Interviewer: This site on the DUF3168 domain-containing protein poses a mixed chemical problem. Leucines, alanines and a valine offer a nonpolar surface, but charged side chains and exposed backbone border it, so a binder has to cover one without stranding the other.

The target is: MLPIAPMPDVELVAIDLLAEVLDDSVTVGSEWPEDLAQHLPVVAVSLGPSGGSAIKAVTANRGLDIDVLAPTKGEARDLAALVSAHLIAAQGTKRPGAQIYGVDETSFIWLPDPVTNIPRYVLVMSMVVRPA

The starting minibinder, of 94 residues, is: SSYILEAAIAEILYEKVVKSIKKRAKIHAESGGSQEAFYGAMRIILQAYVGIVLDRQGISLNEKEFEQAVQDLHDYVKKKYLDEFTEIFREANQ

Here is the predicted structure of the unmutated complex.
């Protein structure tokens, strides 16, 4: 019988890792903070559409939608590049509760927030994990 | 010879960036990874920083020039912080 243990919370894994490695001035979380302009720069990580299991009941392939917001387009772009690089560099590492096998960037898009006009890049990342 | 390397050193090898790279080294070491695997991960991070420096300076490089700039920075960082990285991996094996 394949393991019954739940797959890791990939959203939390990514948030924890990014909060550890990014500059302390960056707000990392699962949601946009209230009064967004006062908390820039912001990295907001959420689970996106799932790719299902990479190997049935052994690993999970999870999508991450990541908003990167900053006072200028250049700052948002630079931070988005660093976020993507740090996540990809986490391949082969072990985090609390999770072994990370593969991380890929599938999208890197300029999408300023239409409501606030705050500069935003949107990343779509895929992450393959197992319980550890 | 490479003013890209000099700009990268001046703009990105300050305390906060070096601290972040050392934290990445610790994560790799604690995961049971090798120092060589960490250098691969470090190269990915440094590539992002080279891109940032080029953007800030308004510089366009072709693919070969870009790869050379990344390699030069990677070699510089690896050499400059070799003892510190080695110590991180030595401590993790205890």
């Amino acid at each position: 019988m394949l393991p019954i243990a739940p797959m890791p919370d990939v959203e939390l894994v990514a948030i924890d890792l990014l909060a550890e490695v990014l500059d302390d001035s960056v707000t990392v979380g699962s949601e946009w903070p209230e009064d967004l302009a006062q908390h820039l720069p912001v990295v907001a990580v959420s689970l996106g559409p799932s790719g299902g299991s990479a190997i049935k009941a052994v690993t999970a392939n999870r999508g991450l939608d990541i908003d990167v917001l900053a006072p200028t387009k250049g700052e948002a772009r630079d931070l988005a590049a660093l976020v993507s690089a740090h996540l990809i560099a986490a391949q082969g590492t072990k985090r609390p509760g999770a072994q990370i096998y593969g991380v890929d960037e599938t999208s890197f898009i300029w999408l300023p927030d239409p409501v606030t006009n705050i500069p935003r890049y949107v990343l779509v990342m895929s992450m393959v994990v197992r319980p550890a | 010879s490479s003013y890209i390397l000099e700009a990268a050193i001046a703009e990105i090898l300050y305390e906060k960036v070096v601290k972040s790279i050392k934290k990445r080294a610790k994560i790799h070491a604690e995961s049971g990874g090798s120092q060589e695997a960490f250098y691969g991960a470090m190269r990915i991070i440094l590539q992002a920083y080279v891109g940032i420096v080029l953007d800030r300076q308004g510089i366009s490089l072709n693919e070969k020039e870009f790869e050379q700039a990344v390699q030069d920075l990677h070699d510089y960082v690896k050499k400059k912080y070799l003892d510190e990285f080695t110590e991180i991996f030595r401590e993790a094996n205890q």

How do they meet?

Designer: The structures and the effects on binding are all computed predictions, with nothing measured. The binder's helix 2 runs past target residues E20 to D23 and reaches the strand at T93 and K94. Its helix 3 lies along the target's helical stretch from R77 to A89.

Interviewer: Binder Y49, on helix 3, rests against the target's L82. Can you tell me whether Y49W improves affinity?

Designer: No, predicted affinity is steady, and the start remains the running best. Tryptophan still meets L82, while binder K16 loses its packing against target D23. The larger ring appears to find nothing extra to cover.

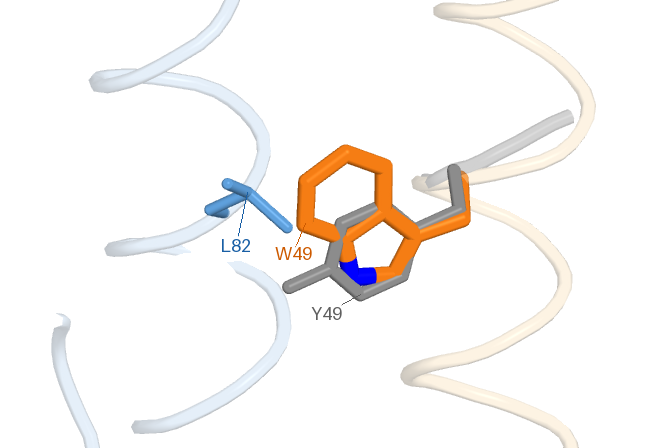
Y49W beside target L82, with the old side chain gray, the new one orange and the target blue. Throughout, dashed lines are the polar contacts of just the one model drawn; the text follows the consensus of the predictions, so the two can differ.

Interviewer: Binder K16 forms a salt bridge with target D23, while A41 touches the target's A89 and I44 its A85 and I88. K16S+A41N+I44R: keep or toss?

Designer: Toss; predicted binding worsens sharply. The mutant has no reliable pose. Removing a charge pair while pushing polar groups onto a nonpolar patch is a plausible cause, though I can't apportion the blame.

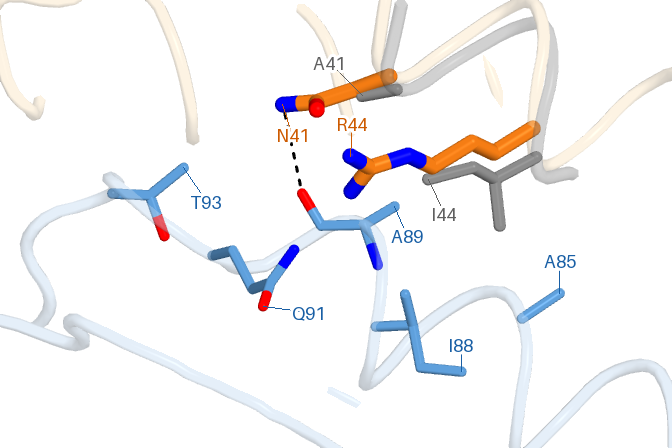
I44R and A41N near target A85, I88 and A89.

Interviewer: S20, on the binder's helix 2, hydrogen-bonds to the backbone of target V21. Which direction does binding move with S20L?

Designer: Far downward in the prediction, with no trustworthy placement left. Leucine has no hydroxyl to make that bond, and it is probably too bulky where the chains come so close.

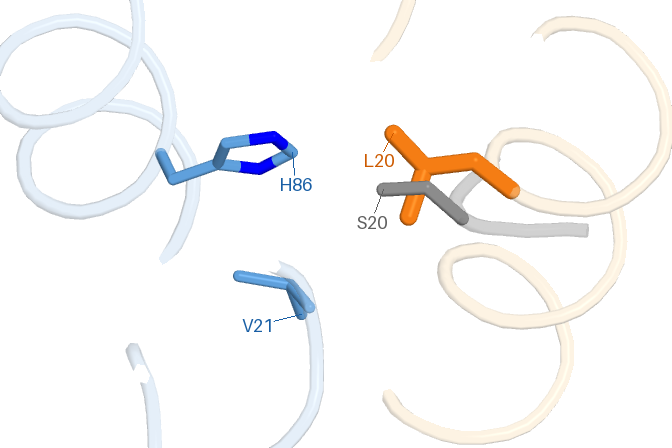
S20L with target V21 and H86.

Interviewer: Further along that helix, I27 lies against the target's E20 and T93. Does I27A improve affinity?

Designer: No, computed affinity drops steeply, and the binding arrangement becomes uncertain. Isoleucine spans a target helix and a strand, so trimming it to a methyl group likely leaves a hole between them.

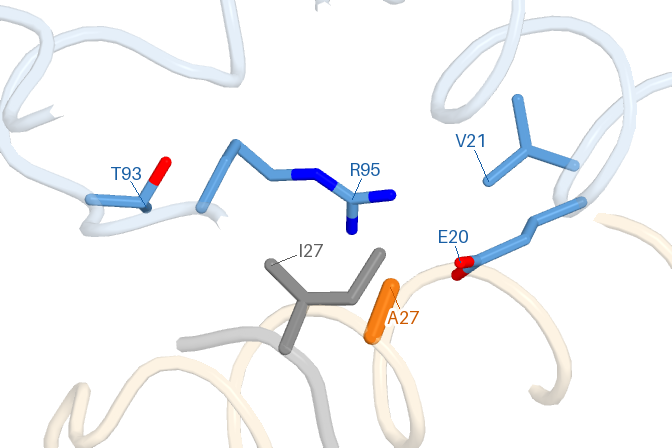
I27A among target E20, V21, T93 and R95.

Interviewer: I52, on the binder's helix 3, contacts target D78 and L82. Is I52Y one to keep or toss?

Designer: Toss; binding is expected to be much worse. With no dependable pose, I can only infer that the long aromatic side chain doesn't fit a space suited to compact isoleucine.

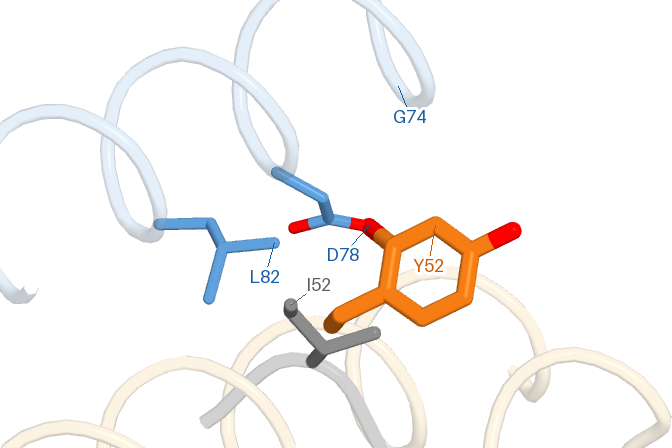
I52Y near target G74, D78 and L82.

Interviewer: Take K16V+I27V+I44L. The old side chains meet, respectively, the target's D23, its E20 and T93, and its A85 and I88. Which way does binding move?

Designer: Steeply downward, as modelled, and no clear complex emerges. Two swaps look mild, but valine shortens the reach at 27 and leucine moves the branch point at 44. Either could loosen the fit, and valine at 16 cannot form a salt bridge.

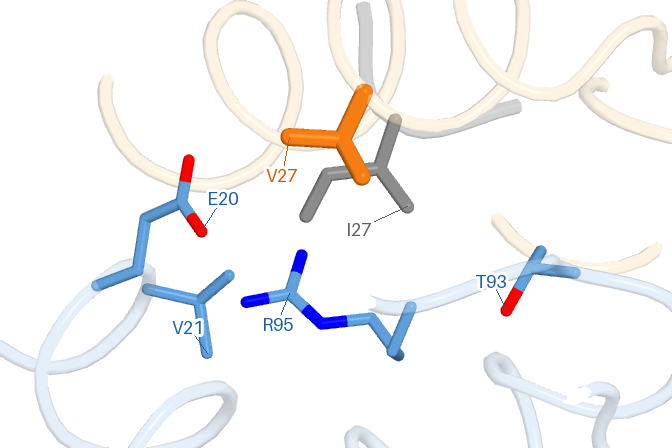
I27V overlaid on the earlier pose, with target E20, V21, T93 and R95.

Interviewer: Binder K16 and R56 pair with target D23 and D78. Binder S31 touches the target's T93 and K94 and hydrogen-bonds to the K94 backbone. Would K16H+S31E+R56H improve affinity?

Designer: No, predicted affinity falls a long way, and the pose is unresolved. Histidine is shorter than lysine or arginine and mostly neutral, so both salt bridges probably suffer. Glutamate may also be a poor substitute for a small hydroxyl beside the strand.

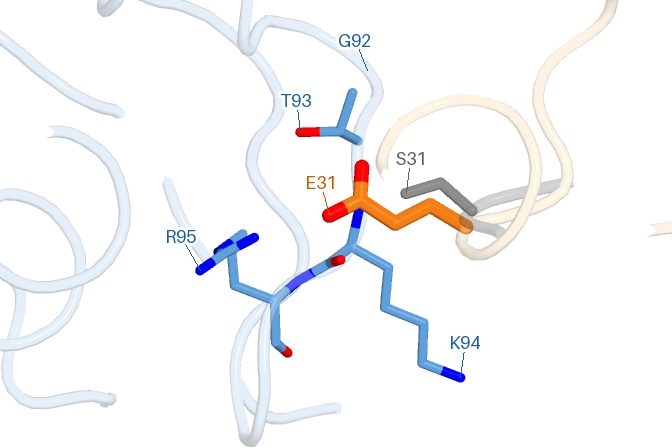
S31E overlaid on the earlier pose, beside target G92 through R95.

Interviewer: K16R+I27S+I52E changes the partner of target D23, the link between target E20 and T93, and the residue against target D78 and L82. Keep or toss?

Designer: Toss; computed binding is far weaker, without a credible docked arrangement. Arginine preserves the charge, so I suspect the other swaps more. Serine gives up nonpolar bulk, and glutamate would put a negative charge next to D78.

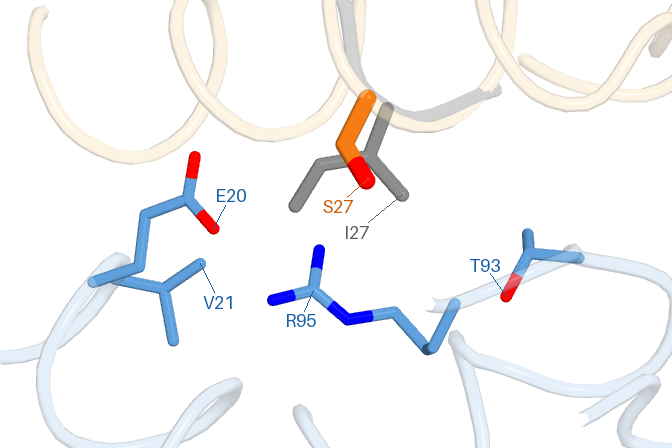
I27S overlaid on the earlier pose, among target E20, V21, T93 and R95.

Interviewer: Back to binder Y49, against target L82. Where does binding go with Y49H?

Designer: Nowhere; the prediction stays about flat, and the swap isn't kept. Histidine still touches L82, though binder K23 stops packing against target E20. Three different rings perform similarly here, which suggests an undemanding contact.

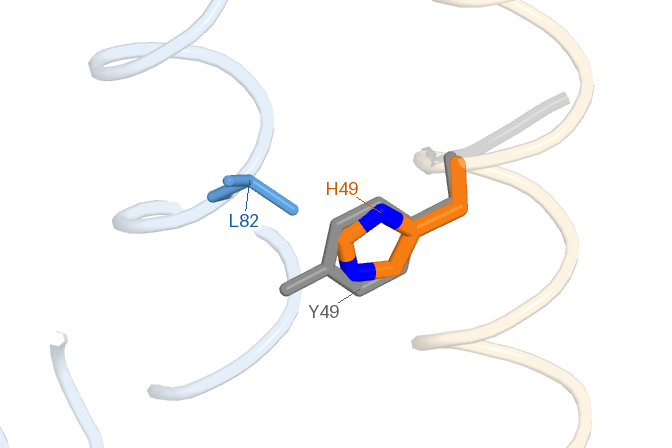
Y49H beside target L82.

Interviewer: Binder K23 lies against target E20 and bonds to its backbone, and S31 meets the target's T93 and K94. Binder D55 pairs with target R77 but sits near the like-charged D78. Does K23R+S31W+D55H improve affinity?

Designer: No, modelled affinity drops. R23 now bonds to the target's L22 backbone and pairs with its D24. W31 lies across target K94, R95 and P96 without serine's backbone bond, and H55 touches and hydrogen-bonds to R77. Elsewhere, binder R24 gains a bond to the target's A89 backbone, but K16 loses target D23 entirely and I27 loses target T93. The new contacts apparently don't repay those surrendered.

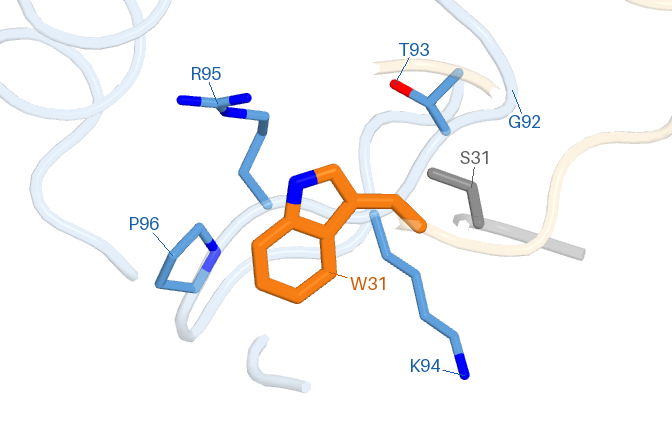
S31W alongside target G92 through P96.

Interviewer: The binder's V77, on helix 4, has no consistent contact with the target. V77I: keep or toss, binding-wise?

Designer: Toss; predicted binding worsens. Isoleucine makes no lasting contact either, so the interface doesn't explain this. The extra carbon might disturb the packing of the binder's own helices.

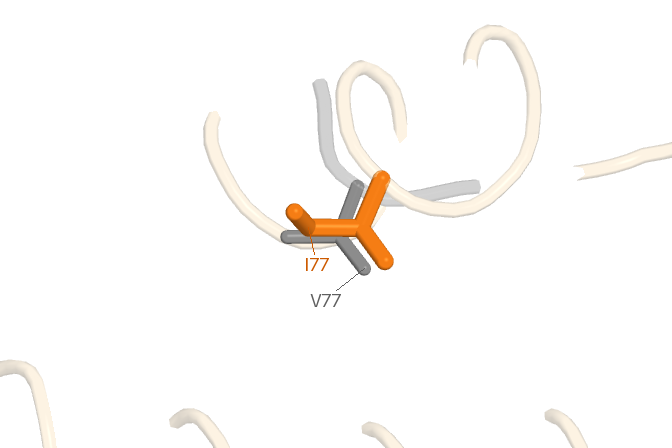
V77I, with no target residue close enough to draw.

Interviewer: Binder R24 bonds to the backbone of target H86 and rests on A89 and A90. G33 is in a binder loop with no regular target partner, and Y49 meets target L82. Which direction does R24E+G33L+Y49H take binding?

Designer: Downward by a wide predicted margin, with no convincing pose. Y49H alone is about neutral, which points toward the charge reversal at 24, the loss of a flexible loop glycine, or the combination.

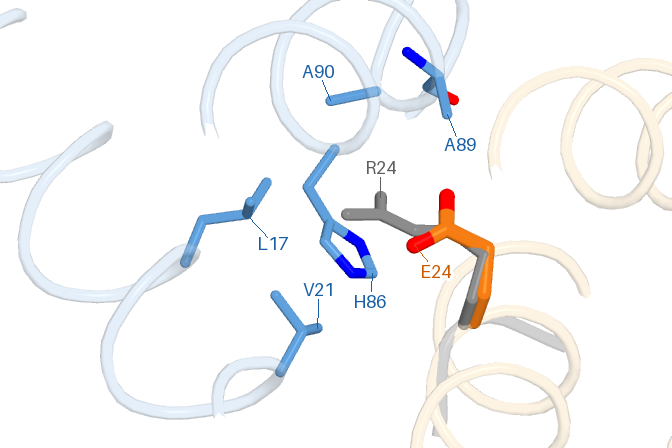
R24E overlaid on the earlier pose, near target V21, H86, A89 and A90.

Interviewer: Binder S20 bonds to the target's V21 backbone, A41 touches its A89, and A48 only grazes its A81, L82 and A85. Could you tell me whether S20H+A41Y+A48D improves affinity?

Designer: No, expected affinity drops heavily, and the binder can't be placed with confidence. All three small residues grow, so crowding is likely. Aspartate may also have to shed water against nonpolar neighbours that offer no compensating charge.

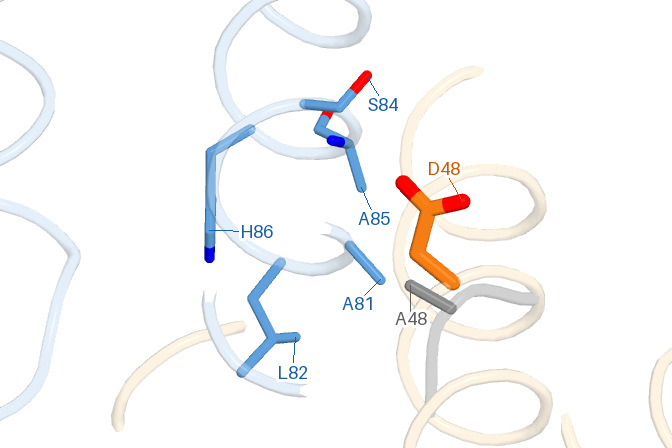
A48D overlaid on the earlier pose, facing target A81, L82 and A85.

Interviewer: In I27S+A41V+Y49F, the old residues touch the target's E20 and T93, its A89, and its L82, in that order. Keep it or toss it?

Designer: Toss; modelled binding is far worse, and no pose is reliable. Position 49 tolerates other rings, whereas every mutant that shrinks I27 fares badly. That makes serine my main suspect, although valine could crowd position 41.

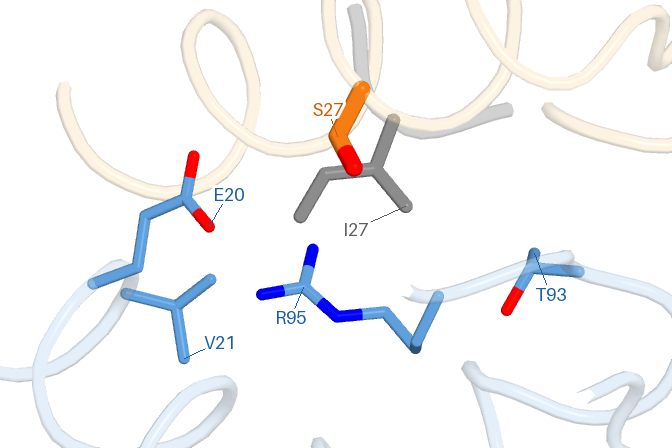
I27S overlaid on the earlier pose, with target E20, V21, T93 and R95.

Interviewer: A37, on the binder's helix 3, makes no sustained target contact. Which way does binding move with A37E?

Designer: Upward, in the prediction, and this mutant becomes the running best. E37 has no steady partner either, but contacts change along helix 2. Binder V17 now meets target L82. Binder K23 leaves target E20 to touch V21 and bond to the L22 backbone, and binder R24 loses its bond to the target's H86 backbone. A small shift in seating is possible, but the contacts don't show why glutamate would cause it.

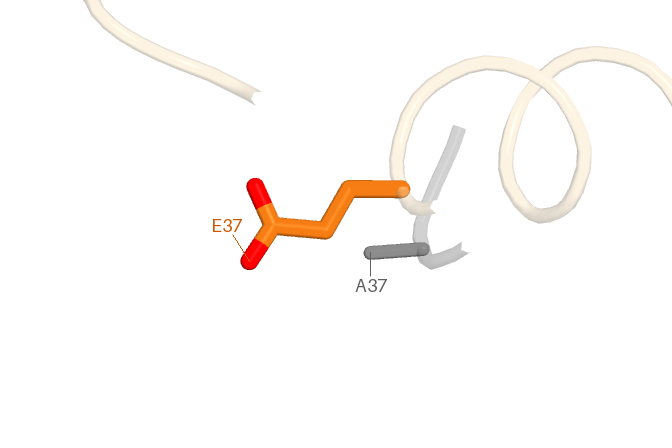
A37E, with no target residue near enough to draw.

Interviewer: With A37E in place, binder R24 rests on target A89 and A90 and bonds to the A89 backbone. The binder's I12, on helix 2, and T86, on helix 4, have no stable target contacts. Does adding I12K+R24I+T86D improve affinity?

Designer: Yes, predicted affinity improves greatly, and all three swaps join the running best. I24 settles against target V21 and H86, while K12 and D86 form no regular target contacts. Binder S20 gives up the V21 backbone to touch and hydrogen-bond to H86. Binder K23 returns to the target's E20 backbone, losing its L22 bond and a salt bridge with D24. A compact nonpolar residue plausibly suits the space by V21 better than arginine, but no mutant isolates R24I, so the credit stays with the trio.

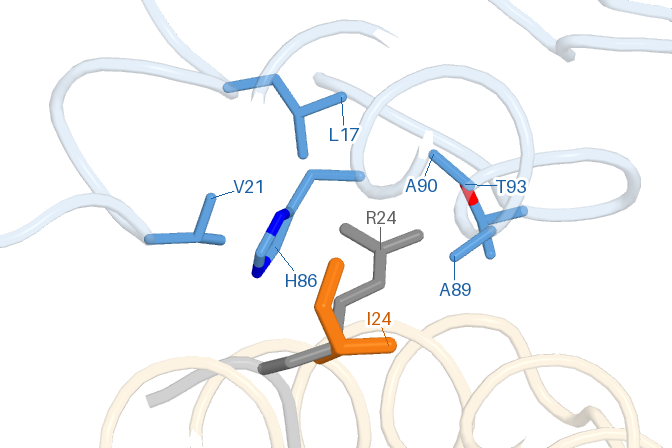
R24I among target L17, V21, H86, A89, A90 and T93.

Interviewer: Which design comes out best overall?

Designer: The one carrying I12K+R24I+A37E+T86D. It has a confidently modelled interface and is predicted to bind far better than the start.

Its sequence is: SSYILEAAIAEKLYEKVVKSIKKIAKIHAESGGSQEEFYGAMRIILQAYVGIVLDRQGISLNEKEFEQAVQDLHDYVKKKYLDEFDEIFREANQ

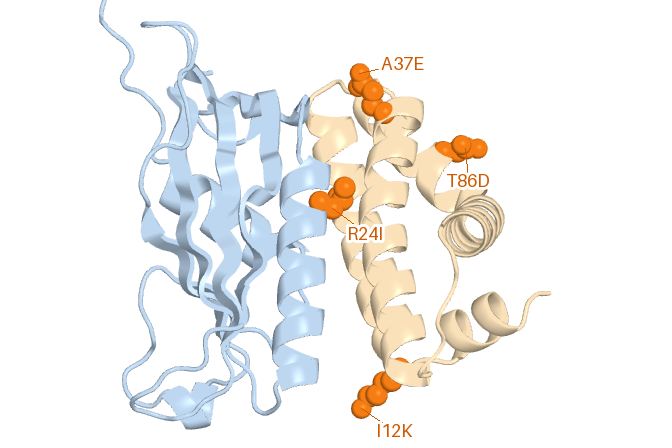
The whole final complex, with the target pale blue, the binder pale orange and the side chains that differ from the start as orange spheres.

Interviewer: So what does this target want from a binder?

Designer: The predictions favor a closely fitted aliphatic centre. On helix 2, that means isoleucine at 24 against target V21 and H86, isoleucine at 27 against target E20, T93 and R95, and L13 and V17 on target L82. On helix 3, I44, I45 and I52 cover the target helix from D78 to A89. Small residues seem to suit the close approaches: serines at binder 20 and 31, bonding to target H86 and the K94 backbone, and probably alanines at 41 and 48.

Around that centre they favor complementary charges, with binder K16, D55 and R56 facing target D23, R77 and D78, though these are only varied in combinations. Binder K23 and H28 add bonds to the target backbone, glutamate at 37 appears to help indirectly, and position 49 accepts several rings. The predictions argue against shrinking I27, enlarging S20 or I52, placing charges at 44 or 48, and assuming that a swap away from the interface is harmless.